Engineer: The target is an HNH endonuclease 5 domain-containing protein from Leptospira: MKEENDYKPKAHEIYELFNKQDYRCFVTGNKFTKKNVDIGHIIPMSKGGKHEFENLCLFDKAFTGLKRYYTVDEIKEILKEVFTHEQK

The starting antibody Fv, numbered sequentially along each chain, is: VH: EVQLVESGGGLVQPGGSLRLSCAASGFTFSNSKMHWVRQAPGKGLEWVASIYPSDGTTYYADSVKGRFTISADTSKNTAYLQMNSLRAEDTAVYYCARTLFGSLRRTAMVYWGQGTLVTVSS VL: DIQMTQSPSSLSASVGDRVTITCRASQSVYSDLAWYQQKPGKAPKLLIYSASKLQSGVPSRFSGSRSGTDFTLTISSLQPEDFATYYCQQNYNRPWTFGEGTKVEIK

Backbone model:
Amino acid sequence: MKEENDYKPKAHEIYELFNKQDYRCFVTGNKFTKKNVDIGHIIPMSKGGKHEFENLCLFDKAFTGLKRYYTVDEIKEILKEVFTHEQK
Amino acid sequence: EVQLVESGGGLVQPGGSLRLSCAASGFTFSNSKMHWVRQAPGKGLEWVASIYPSDGTTYYADSVKGRFTISADTSKNTAYLQMNSLRAEDTAVYYCARTLFGSLRRTAMVYWGQGTLVTVSS
Amino acid sequence: DIQMTQSPSSLSASVGDRVTITCRASQSVYSDLAWYQQKPGKAPKLLIYSASKLQSGVPSRFSGSRSGTDFTLTISSLQPEDFATYYCQQNYNRPWTFGEGTKVEIK
Repeated sequence: MKEENDYKPKAHEIYELFNKQDYRCFVTGNKFTKKNVDIGHIIPMSKGGKHEFENLCLFDKAFTGLKRYYTVDEIKEILKEVFTHEQK
Repeated sequence: EVQLVESGGGLVQPGGSLRLSCAASGFTFSNSKMHWVRQAPGKGLEWVASIYPSDGTTYYADSVKGRFTISADTSKNTAYLQMNSLRAEDTAVYYCARTLFGSLRRTAMVYWGQGTLVTVSS
Repeated sequence: DIQMTQSPSSLSASVGDRVTITCRASQSVYSDLAWYQQKPGKAPKLLIYSASKLQSGVPSRFSGSRSGTDFTLTISSLQPEDFATYYCQQNYNRPWTFGEGTKVEIK
């Protein structure tokens, strides 16, 4: 349970998040084509992000573990190493 | 360093056509949302069109639907605005702008070019 | 469409003055509001995003706040380079609409 506040996004707020992201994954920018969507923080709480609507984002569940601890920019840096290794 | 440079503006007669370009550098173009915003002389700002370069998804203001086409070429890091059936009220400085996807600035137009003037006059 | 009512349309101020510009949205936009500065012949420059967050490289004398559908841009101590036109913009829902602008002039 959250310590600092009891905010839980309501159904209309989830729909608003989808609209704000044009129905796209916050990490990849690709349109959601499956029901594999998760919600998380733009700036993780471990990095000082607040639990509030303005810090929420929707993304592909494939990134749930990474998005718990990293911003999208940090995930991109991690993934660059994967692509660089693959090219060799 | 992010840079956006518009080109292609000029003088055109009503009913004519013009194609604007927005050359981008310093960022991953395919991971962006690009916009055209115009400003008529002495007036405020008006959003015109947006595109996701990654898959070509587009959005238009009602005032330009059916006449303007936004497009992008990710291999050239360039967005375009094809303007057809131009009218006097389309006279404006046209800016391209970029929204950062995947950040707190996800809805703000963070980077702007310097603009290119389009004049529609007899 | 969401209308942005910006006031005043113009103001005159002296260097060192505290300047306040307001913007009212016709419906809730949450904190999806940006403030831009524009000088004659130049492109707009982002100052504030998410209603209150300062864009990188923007002086700390600029601040933004939100109360419901009312938004405020404040310049705590006006500098010579701050004489410009200021625009708010909601980026909550299409069409993304701008306020009509506030021209800040030297007194």

Analyst: Every structure and binding outcome here comes from a prediction, not a measurement.

Engineer: Heavy-chain H:Gly102, in CDR-H3, only grazes the target's Phe26 and Val72. Is the design a worse binder after H:G102R?

Analyst: No, it is predicted to bind about the same, so the parent stays. The arginine packs on Val72 but sits near the target's positive Lys76, and two packing contacts elsewhere disappear. Gains and costs may cancel.

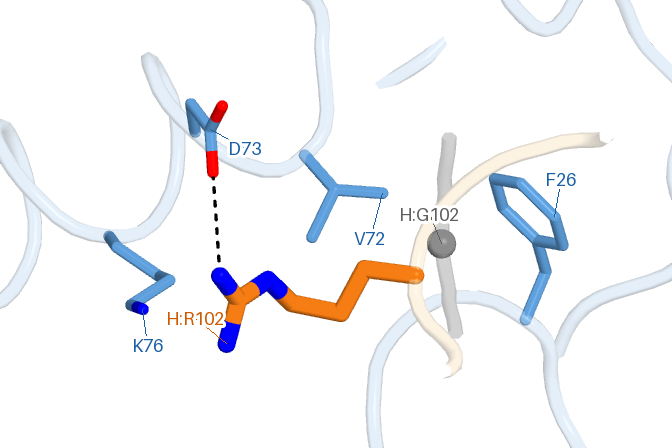
H:G102R beside target Phe26, Val72, Asp73 and Lys76, with the old residue gray, the new one orange and the target blue. The close-ups each come from a single predicted structure, whose polar contacts are dashed; the text follows the consensus of the predictions, so the two can differ.

Engineer: In CDR-H2, H:Tyr52 hydrogen-bonds to target Asp22 and packs on it and Arg24, while H:Tyr59 packs on Asp22. Light-chain L:Tyr92, in CDR-L3, packs on and hydrogen-bonds to Glu16. How would you classify H:Y52L, H:Y59F and L:Y92I together?

Analyst: Affinity-reducing, by prediction. H:Leu52 keeps only the Arg24 packing, H:Phe59 still meets Asp22, and L:Ile92 packs on Glu16 and Lys20. Both tyrosine hydrogen bonds go, as does one from H:Thr57 to target Lys31. That may be the cost, but no single substitution can be blamed.

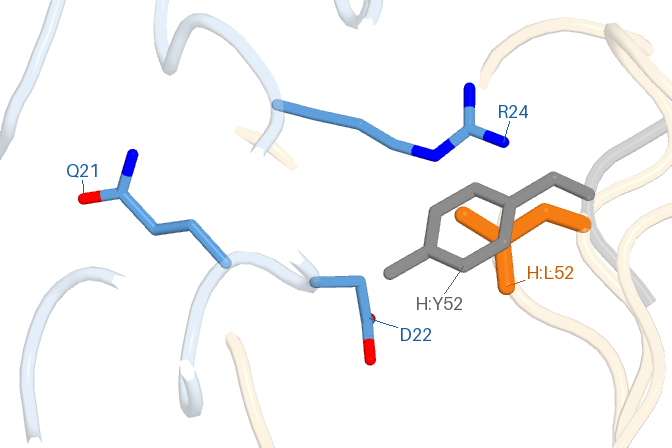
H:Y52L with target Gln21, Asp22 and Arg24.

Engineer: H:Asp55, in CDR-H2, forms a salt bridge with target Arg24. Does H:D55Y strengthen binding?

Analyst: No, predicted binding gets far weaker. The design has no reliable pose, so its contacts are unknown. Presumably a bulky, neutral ring cannot replace the charge that pairs with Arg24.

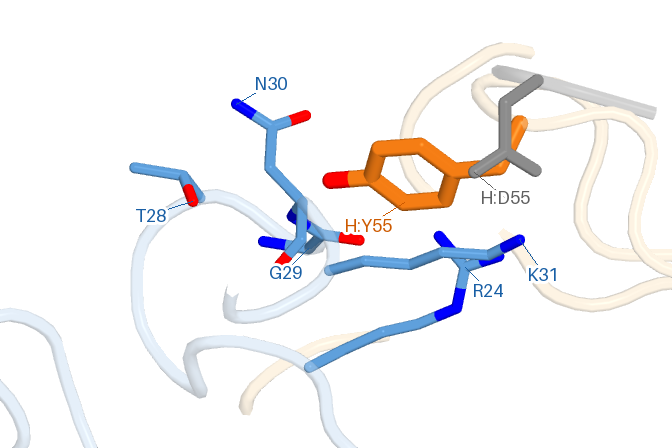
H:D55Y laid onto the parent's pose, near target Arg24, Thr28, Gly29, Asn30 and Lys31.

Engineer: H:Tyr52 lies against target Asp22 and Arg24. Real talk, is H:Y52K bad news for binding?

Analyst: Yes, predicted binding suffers badly, and the complex has no trustworthy pose. Lysine could in principle pair with Asp22, but it gives up the ring and probably brings a positive charge close to Arg24.

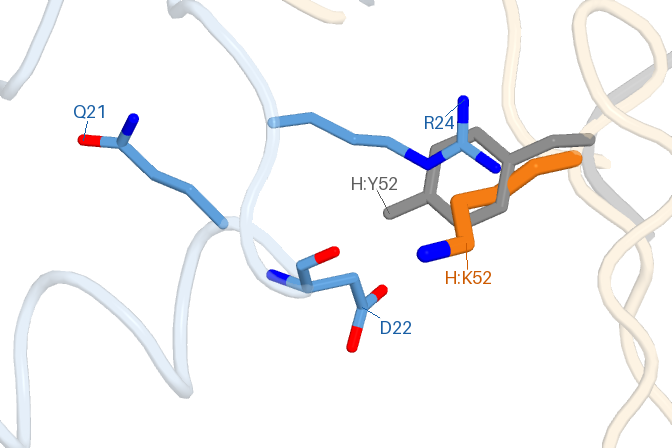
H:Y52K laid onto the parent's pose, near target Gln21, Asp22 and Arg24.

Engineer: L:Arg94, in CDR-L3, makes a salt bridge with target Asp22. Following L:R94K, how does the design compare with the parent?

Analyst: It is expected to bind comparably, and the parent stays. Lysine keeps the bridge, which suggests that either positive side chain serves here.

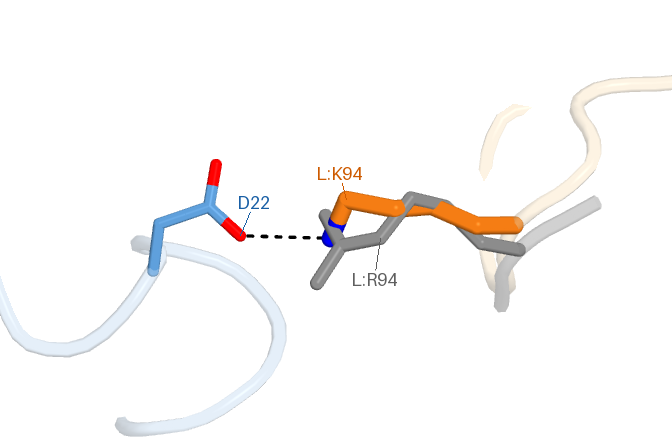
L:R94K with target Asp22.

Engineer: H:Thr57, in CDR-H2, hydrogen-bonds to target Arg24 and Lys31. Does H:T57D make a worse binder than the parent?

Analyst: No, computed binding is about the same, so it is not kept. Aspartate forms salt bridges with both and packs on Lys31, while L:Tyr92 loses its bond to Glu16. Charged groups are costly to pull from water, so the bridges may offer little over the original hydrogen bonds.

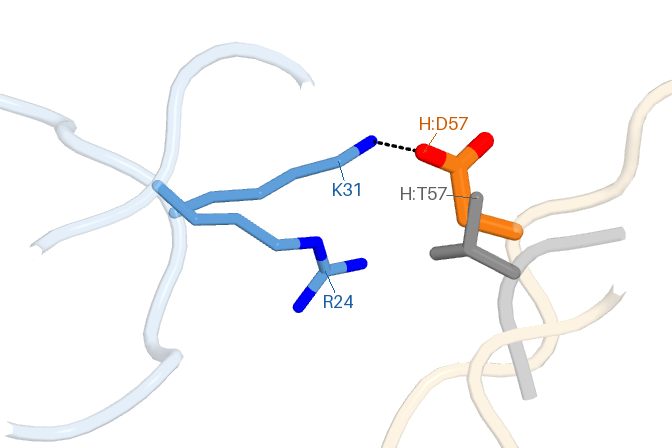
H:T57D with target Arg24 and Lys31.

Engineer: Back to H:Asp55 and its bridge to target Arg24. Is H:D55G affinity-enhancing, affinity-reducing or neutral?

Analyst: Affinity-reducing in the prediction, with no dependable pose. Glycine adds no bulk, so crowding cannot explain both results at this position. The missing carboxylate is the likely common cause.

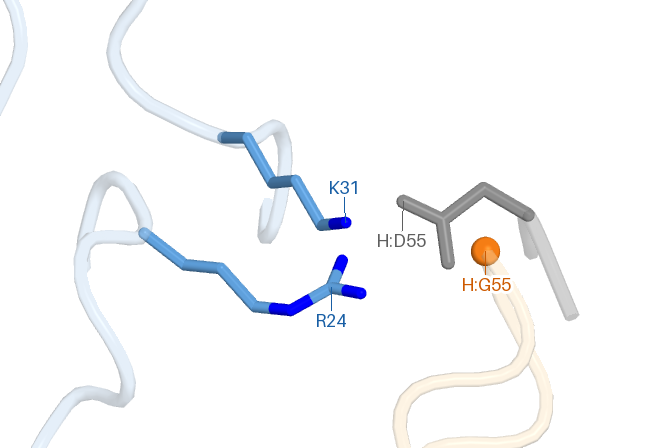
H:D55G with target Arg24 and Lys31.

Engineer: L:Ser31, in CDR-L1, hydrogen-bonds to target Glu54 and packs against it. Does L:S31L strengthen binding?

Analyst: No, modelled binding gets weaker. Leucine still packs on Glu54 but cannot donate a side-chain hydrogen bond, and H:Phe101 loses touch with Gln21. A hydrocarbon is probably a poor neighbor for that carboxylate.

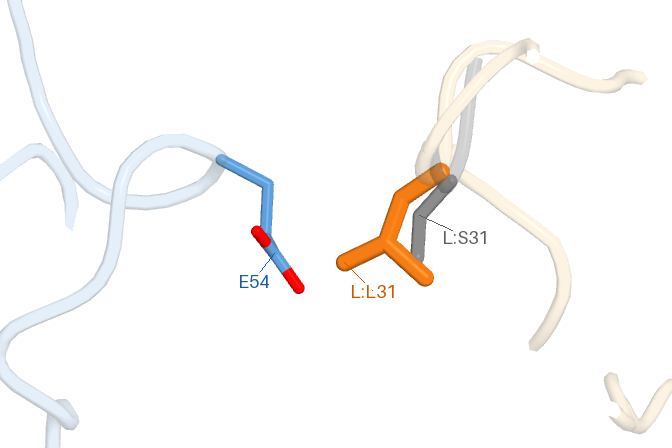
L:S31L beside target Glu54, with the parent laid onto the new pose.

Engineer: L:Tyr92 has its hydrogen bond and packing with target Glu16. Is L:Y92L on its own bad news?

Analyst: No, good news: predicted binding rises, and this becomes the parent. Leucine leaves Glu16 and packs on target Phe53, while L:Tyr30 gains contact with Glu13 and H:Phe101 loses Cys25. Nonpolar packing on a ring may be worth more than the old hydrogen bond. The earlier isoleucine came with other substitutions, so it offers no clean comparison.

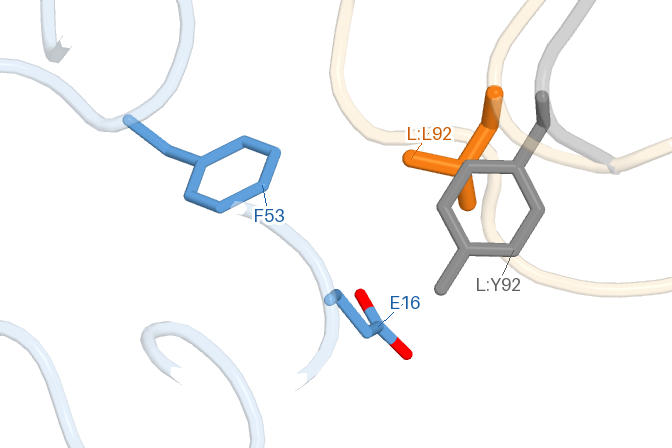
L:Y92L with target Glu16 and Phe53.

Engineer: H:Arg106, in CDR-H3, packs on target Lys20, Phe26 and Ile42, with its charge close to that of Lys20. It also hydrogen-bonds to Gln21 and the Leu56 backbone. Following H:R106Y, how does binding compare?

Analyst: The design is predicted to bind better and becomes the parent. Tyrosine packs on Lys20, Gln21, Phe26 and Ile42 and hydrogen-bonds to Lys20, which L:Leu92 now also touches. Removing the repulsion while filling a partly hydrophobic site probably outweighs arginine's lost bonds.

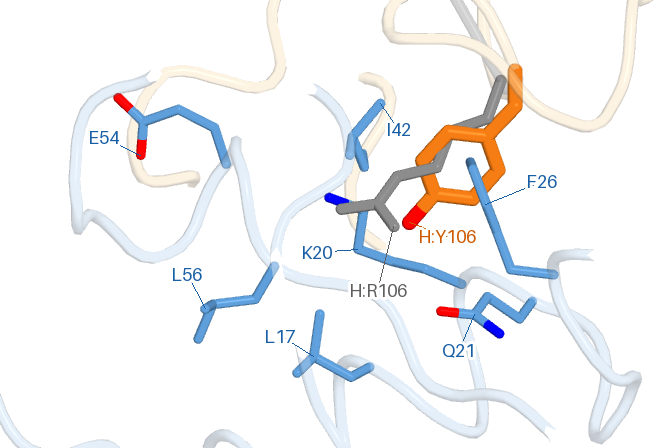
H:R106Y among target Leu17, Lys20, Gln21, Phe26, Ile42, Glu54 and Leu56.

Engineer: Next door, H:Thr107 just brushes target Lys20. Is the design a worse binder after H:T107Y?

Analyst: Yes, it is expected to bind worse. The new ring packs on Lys20 and Gln21, but H:Phe101 loses Gln21 and Phe26, and H:Tyr106 loses its bond to Lys20. The added bulk seems to disturb better-placed neighbors.

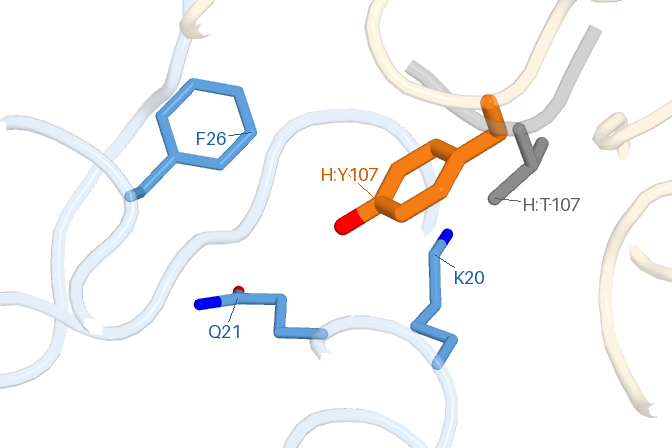
H:T107Y with target Lys20, Gln21 and Phe26.

Engineer: H:Thr57 bonds to target Arg24 and Lys31. In CDR-H3, H:Phe101 packs on Gln21, Phe26 and Gly29, and H:Tyr106 sits against Lys20, Gln21, Phe26 and Ile42. Classify H:T57D with H:F101Y and H:Y106R.

Analyst: The prediction is affinity-reducing. H:Asp57 makes both salt bridges, H:Tyr101 retains only Gly29, and H:Arg106 puts a positive charge back beside Lys20. Given the single substitutions, the arginine is a likely contributor. The reduced packing at H:Tyr101 may matter too, but it is not isolated.

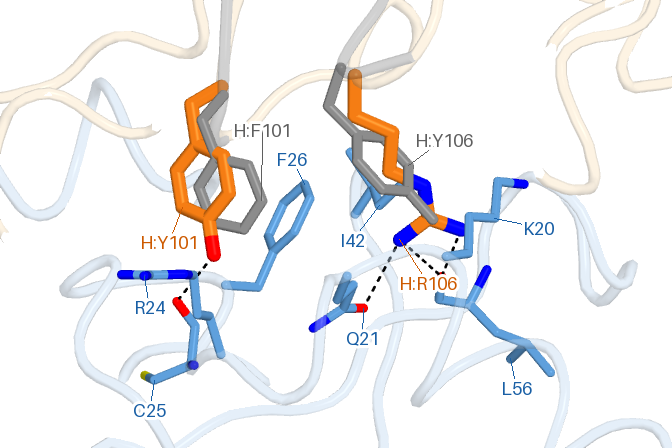
H:Y106R and H:F101Y among target Lys20, Gln21, Arg24, Cys25, Phe26, Ile42 and Leu56.

Engineer: H:Ser103, in CDR-H3, has only slight contact with target Phe26 and Ile42. Does H:S103P strengthen binding?

Analyst: No, computed binding weakens. Proline merely grazes Phe26, while H:Phe101 comes off Gln21 and Phe26 and H:Leu104 comes off Ile42. Its rigid backbone may reshape the loop, so even a lightly touching residue can matter.

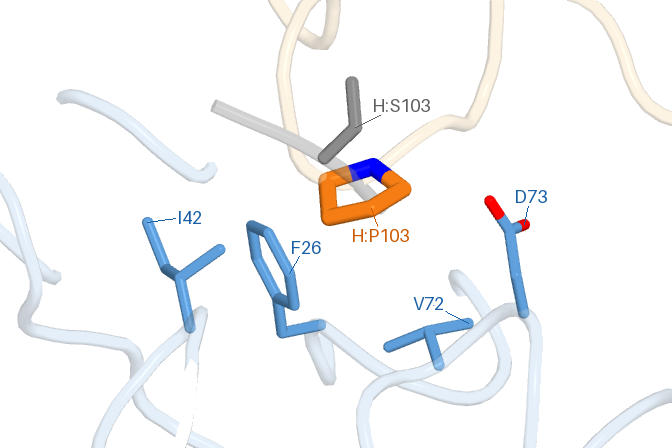
H:S103P near target Phe26, Ile42, Val72 and Asp73.

Engineer: H:Tyr106 packs on and hydrogen-bonds to target Lys20, L:Asp32 in CDR-L1 forms a salt bridge with that lysine, and L:Asn93 in CDR-L3 skims Glu16. Are H:Y106R, L:D32S and L:N93F together bad news?

Analyst: Yes, predicted binding suffers. L:Ser32 offers Lys20 only a hydrogen bond, H:Arg106 brings back the like charge, and L:Phe93 packs on Glu16. Lys20 loses an opposite charge and gains a repelling one, which plausibly explains the drop, though the effects cannot be separated.

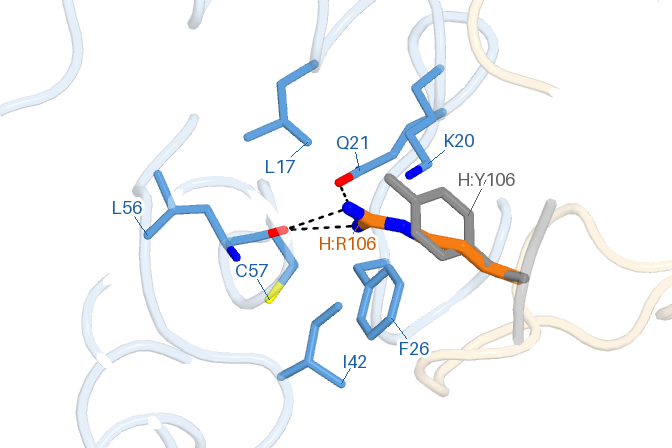
H:Y106R among target Leu17, Lys20, Gln21, Phe26, Ile42, Leu56 and Cys57.

Engineer: L:Ser31 still hydrogen-bonds to target Glu54. How does L:S31H compare with the parent?

Analyst: It binds comparably in the prediction, so serine stays. Histidine preserves both the bond and the packing. Set beside the leucine result, this suggests that a hydrogen-bond donor matters more here than size.

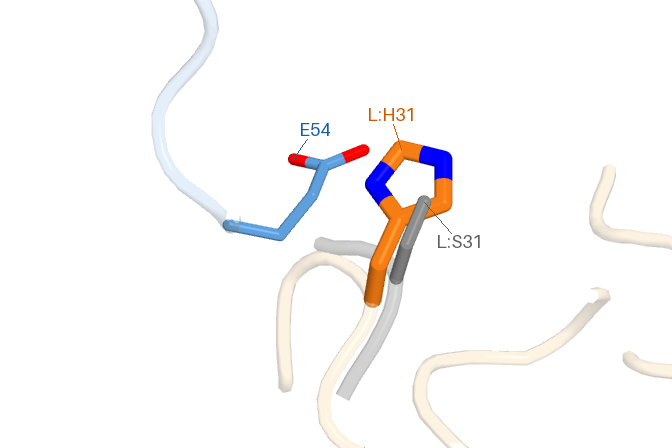
L:S31H with target Glu54.

Engineer: H:Ser103 grazes target Phe26 and Ile42, H:Leu104 packs on Ile42 and Ile43, and L:Lys53 in CDR-L2 has no steady target contact. Do H:S103T, H:L104E and L:K53R make a worse binder?

Analyst: No, the design is predicted to bind better, and all three pass into the parent. H:Thr103 lightly touches Phe26, Ile42 and Asp73, H:Glu104 only skims the isoleucines, and L:Arg53 makes no lasting contact. These contacts don't explain the gain, and no one substitution can take the credit.

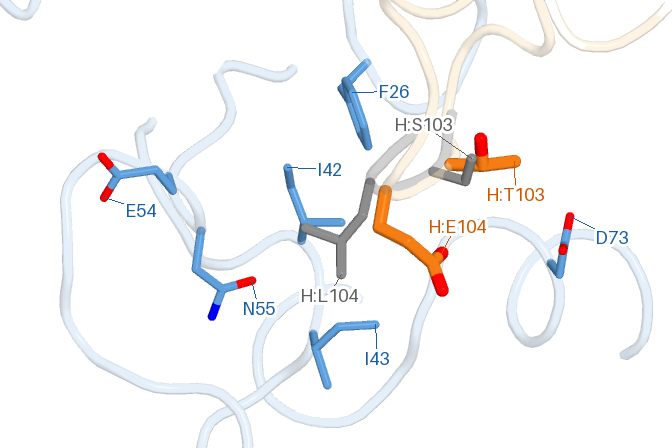
H:L104E and H:S103T near target Phe26, Ile42, Ile43, Glu54, Asn55 and Asp73.

Engineer: In this parent, H:Thr107 still only brushes target Lys20. How would you classify H:T107Y now?

Analyst: Again it is predicted to reduce affinity. Tyrosine reaches Lys20 and Gln21, and L:Asn93 gains a bond to Glu16. However, H:Phe101 loses Phe26, L:Leu92 loses Lys20, and L:Tyr30 loses a hydrogen bond to His12. In both backgrounds, the ring appears to pull H:Phe101 away from Phe26.

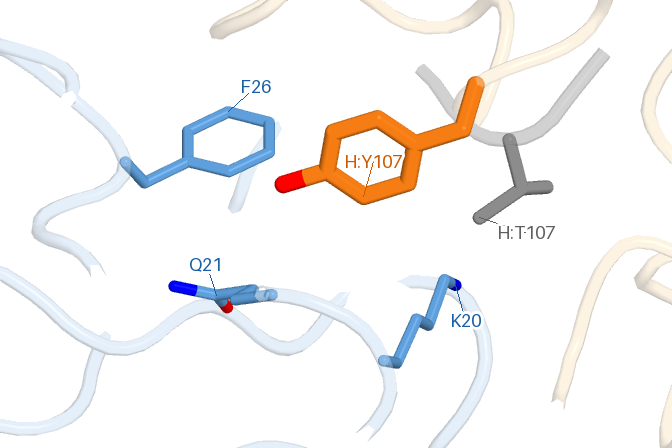
H:T107Y beside target Lys20, Gln21 and Phe26.

Engineer: H:Tyr52 still bonds to target Asp22 and packs on it and Arg24. Does H:Y52R strengthen binding?

Analyst: No, predicted binding gets far weaker. Arginine loses Asp22 and packs on Arg24, placing like charges together. H:Thr57 loses its bonds to Arg24 and Lys31, and new contacts, including one from H:Tyr59 to Asp22, do not compensate. As with lysine, repulsion and the missing ring are the likely causes.

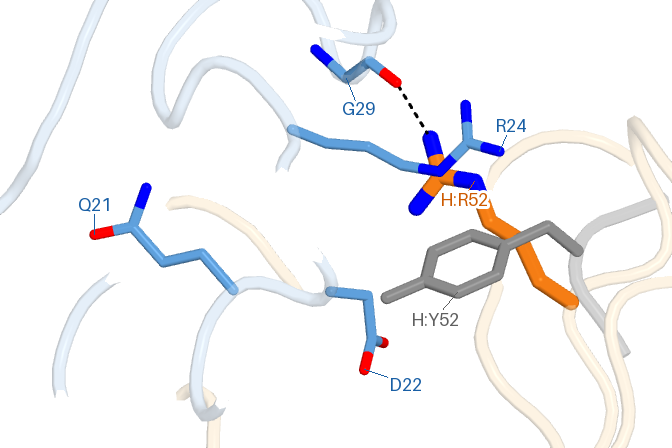
H:Y52R with target Gln21, Asp22, Arg24 and Gly29.

Engineer: Which design is best overall?

Analyst: The one carrying L:Y92L, H:R106Y, H:S103T, H:L104E and L:K53R. It has a confidently modelled interface and is predicted to bind far better than the start: VH: EVQLVESGGGLVQPGGSLRLSCAASGFTFSNSKMHWVRQAPGKGLEWVASIYPSDGTTYYADSVKGRFTISADTSKNTAYLQMNSLRAEDTAVYYCARTLFGTERYTAMVYWGQGTLVTVSS VL: DIQMTQSPSSLSASVGDRVTITCRASQSVYSDLAWYQQKPGKAPKLLIYSASRLQSGVPSRFSGSRSGTDFTLTISSLQPEDFATYYCQQNLNRPWTFGEGTKVEIK

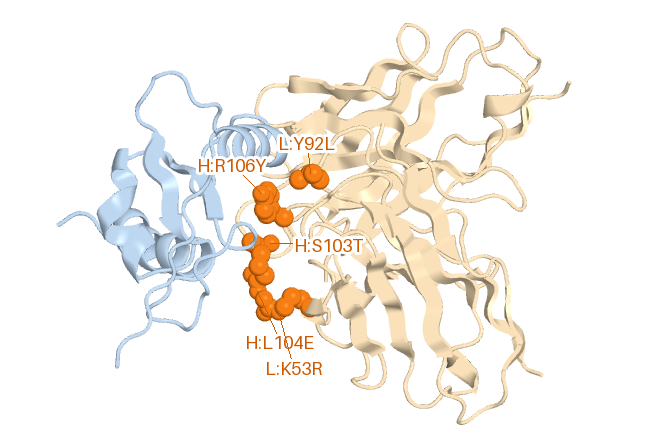
The final complex, with the target pale blue, the binder pale orange and the side chains that differ from the start as orange spheres.

Engineer: What does this target want from a binder?

Analyst: The predictions favor matching its alternating charges. Target Asp22 pairs with H:Lys33 and a positive residue at L:94, and Arg24 with H:Asp55. H:Tyr52 spans Asp22 and Arg24, supported by H:Tyr59 and a polar or acidic residue at H:57. Target Glu54 takes the framework residue L:Arg66 and a hydrogen-bond donor at L:31, while Lys20 pairs with L:Asp32.

They also favor neutral packing groups: H:Phe101 along target Gln21 and Arg24 through Phe26, H:Tyr106 against Lys20, Phe26 and Ile42, L:Leu92 on Lys20, and L:Tyr30 against Glu13 and Phe53.

They disfavor positive charge at H:52 or H:106, losing the acid at H:55, and leucine at L:31. Proline at H:103 and tyrosine at H:107 are also best avoided, probably because they disturb the packing that the rest of CDR-H3 already provides.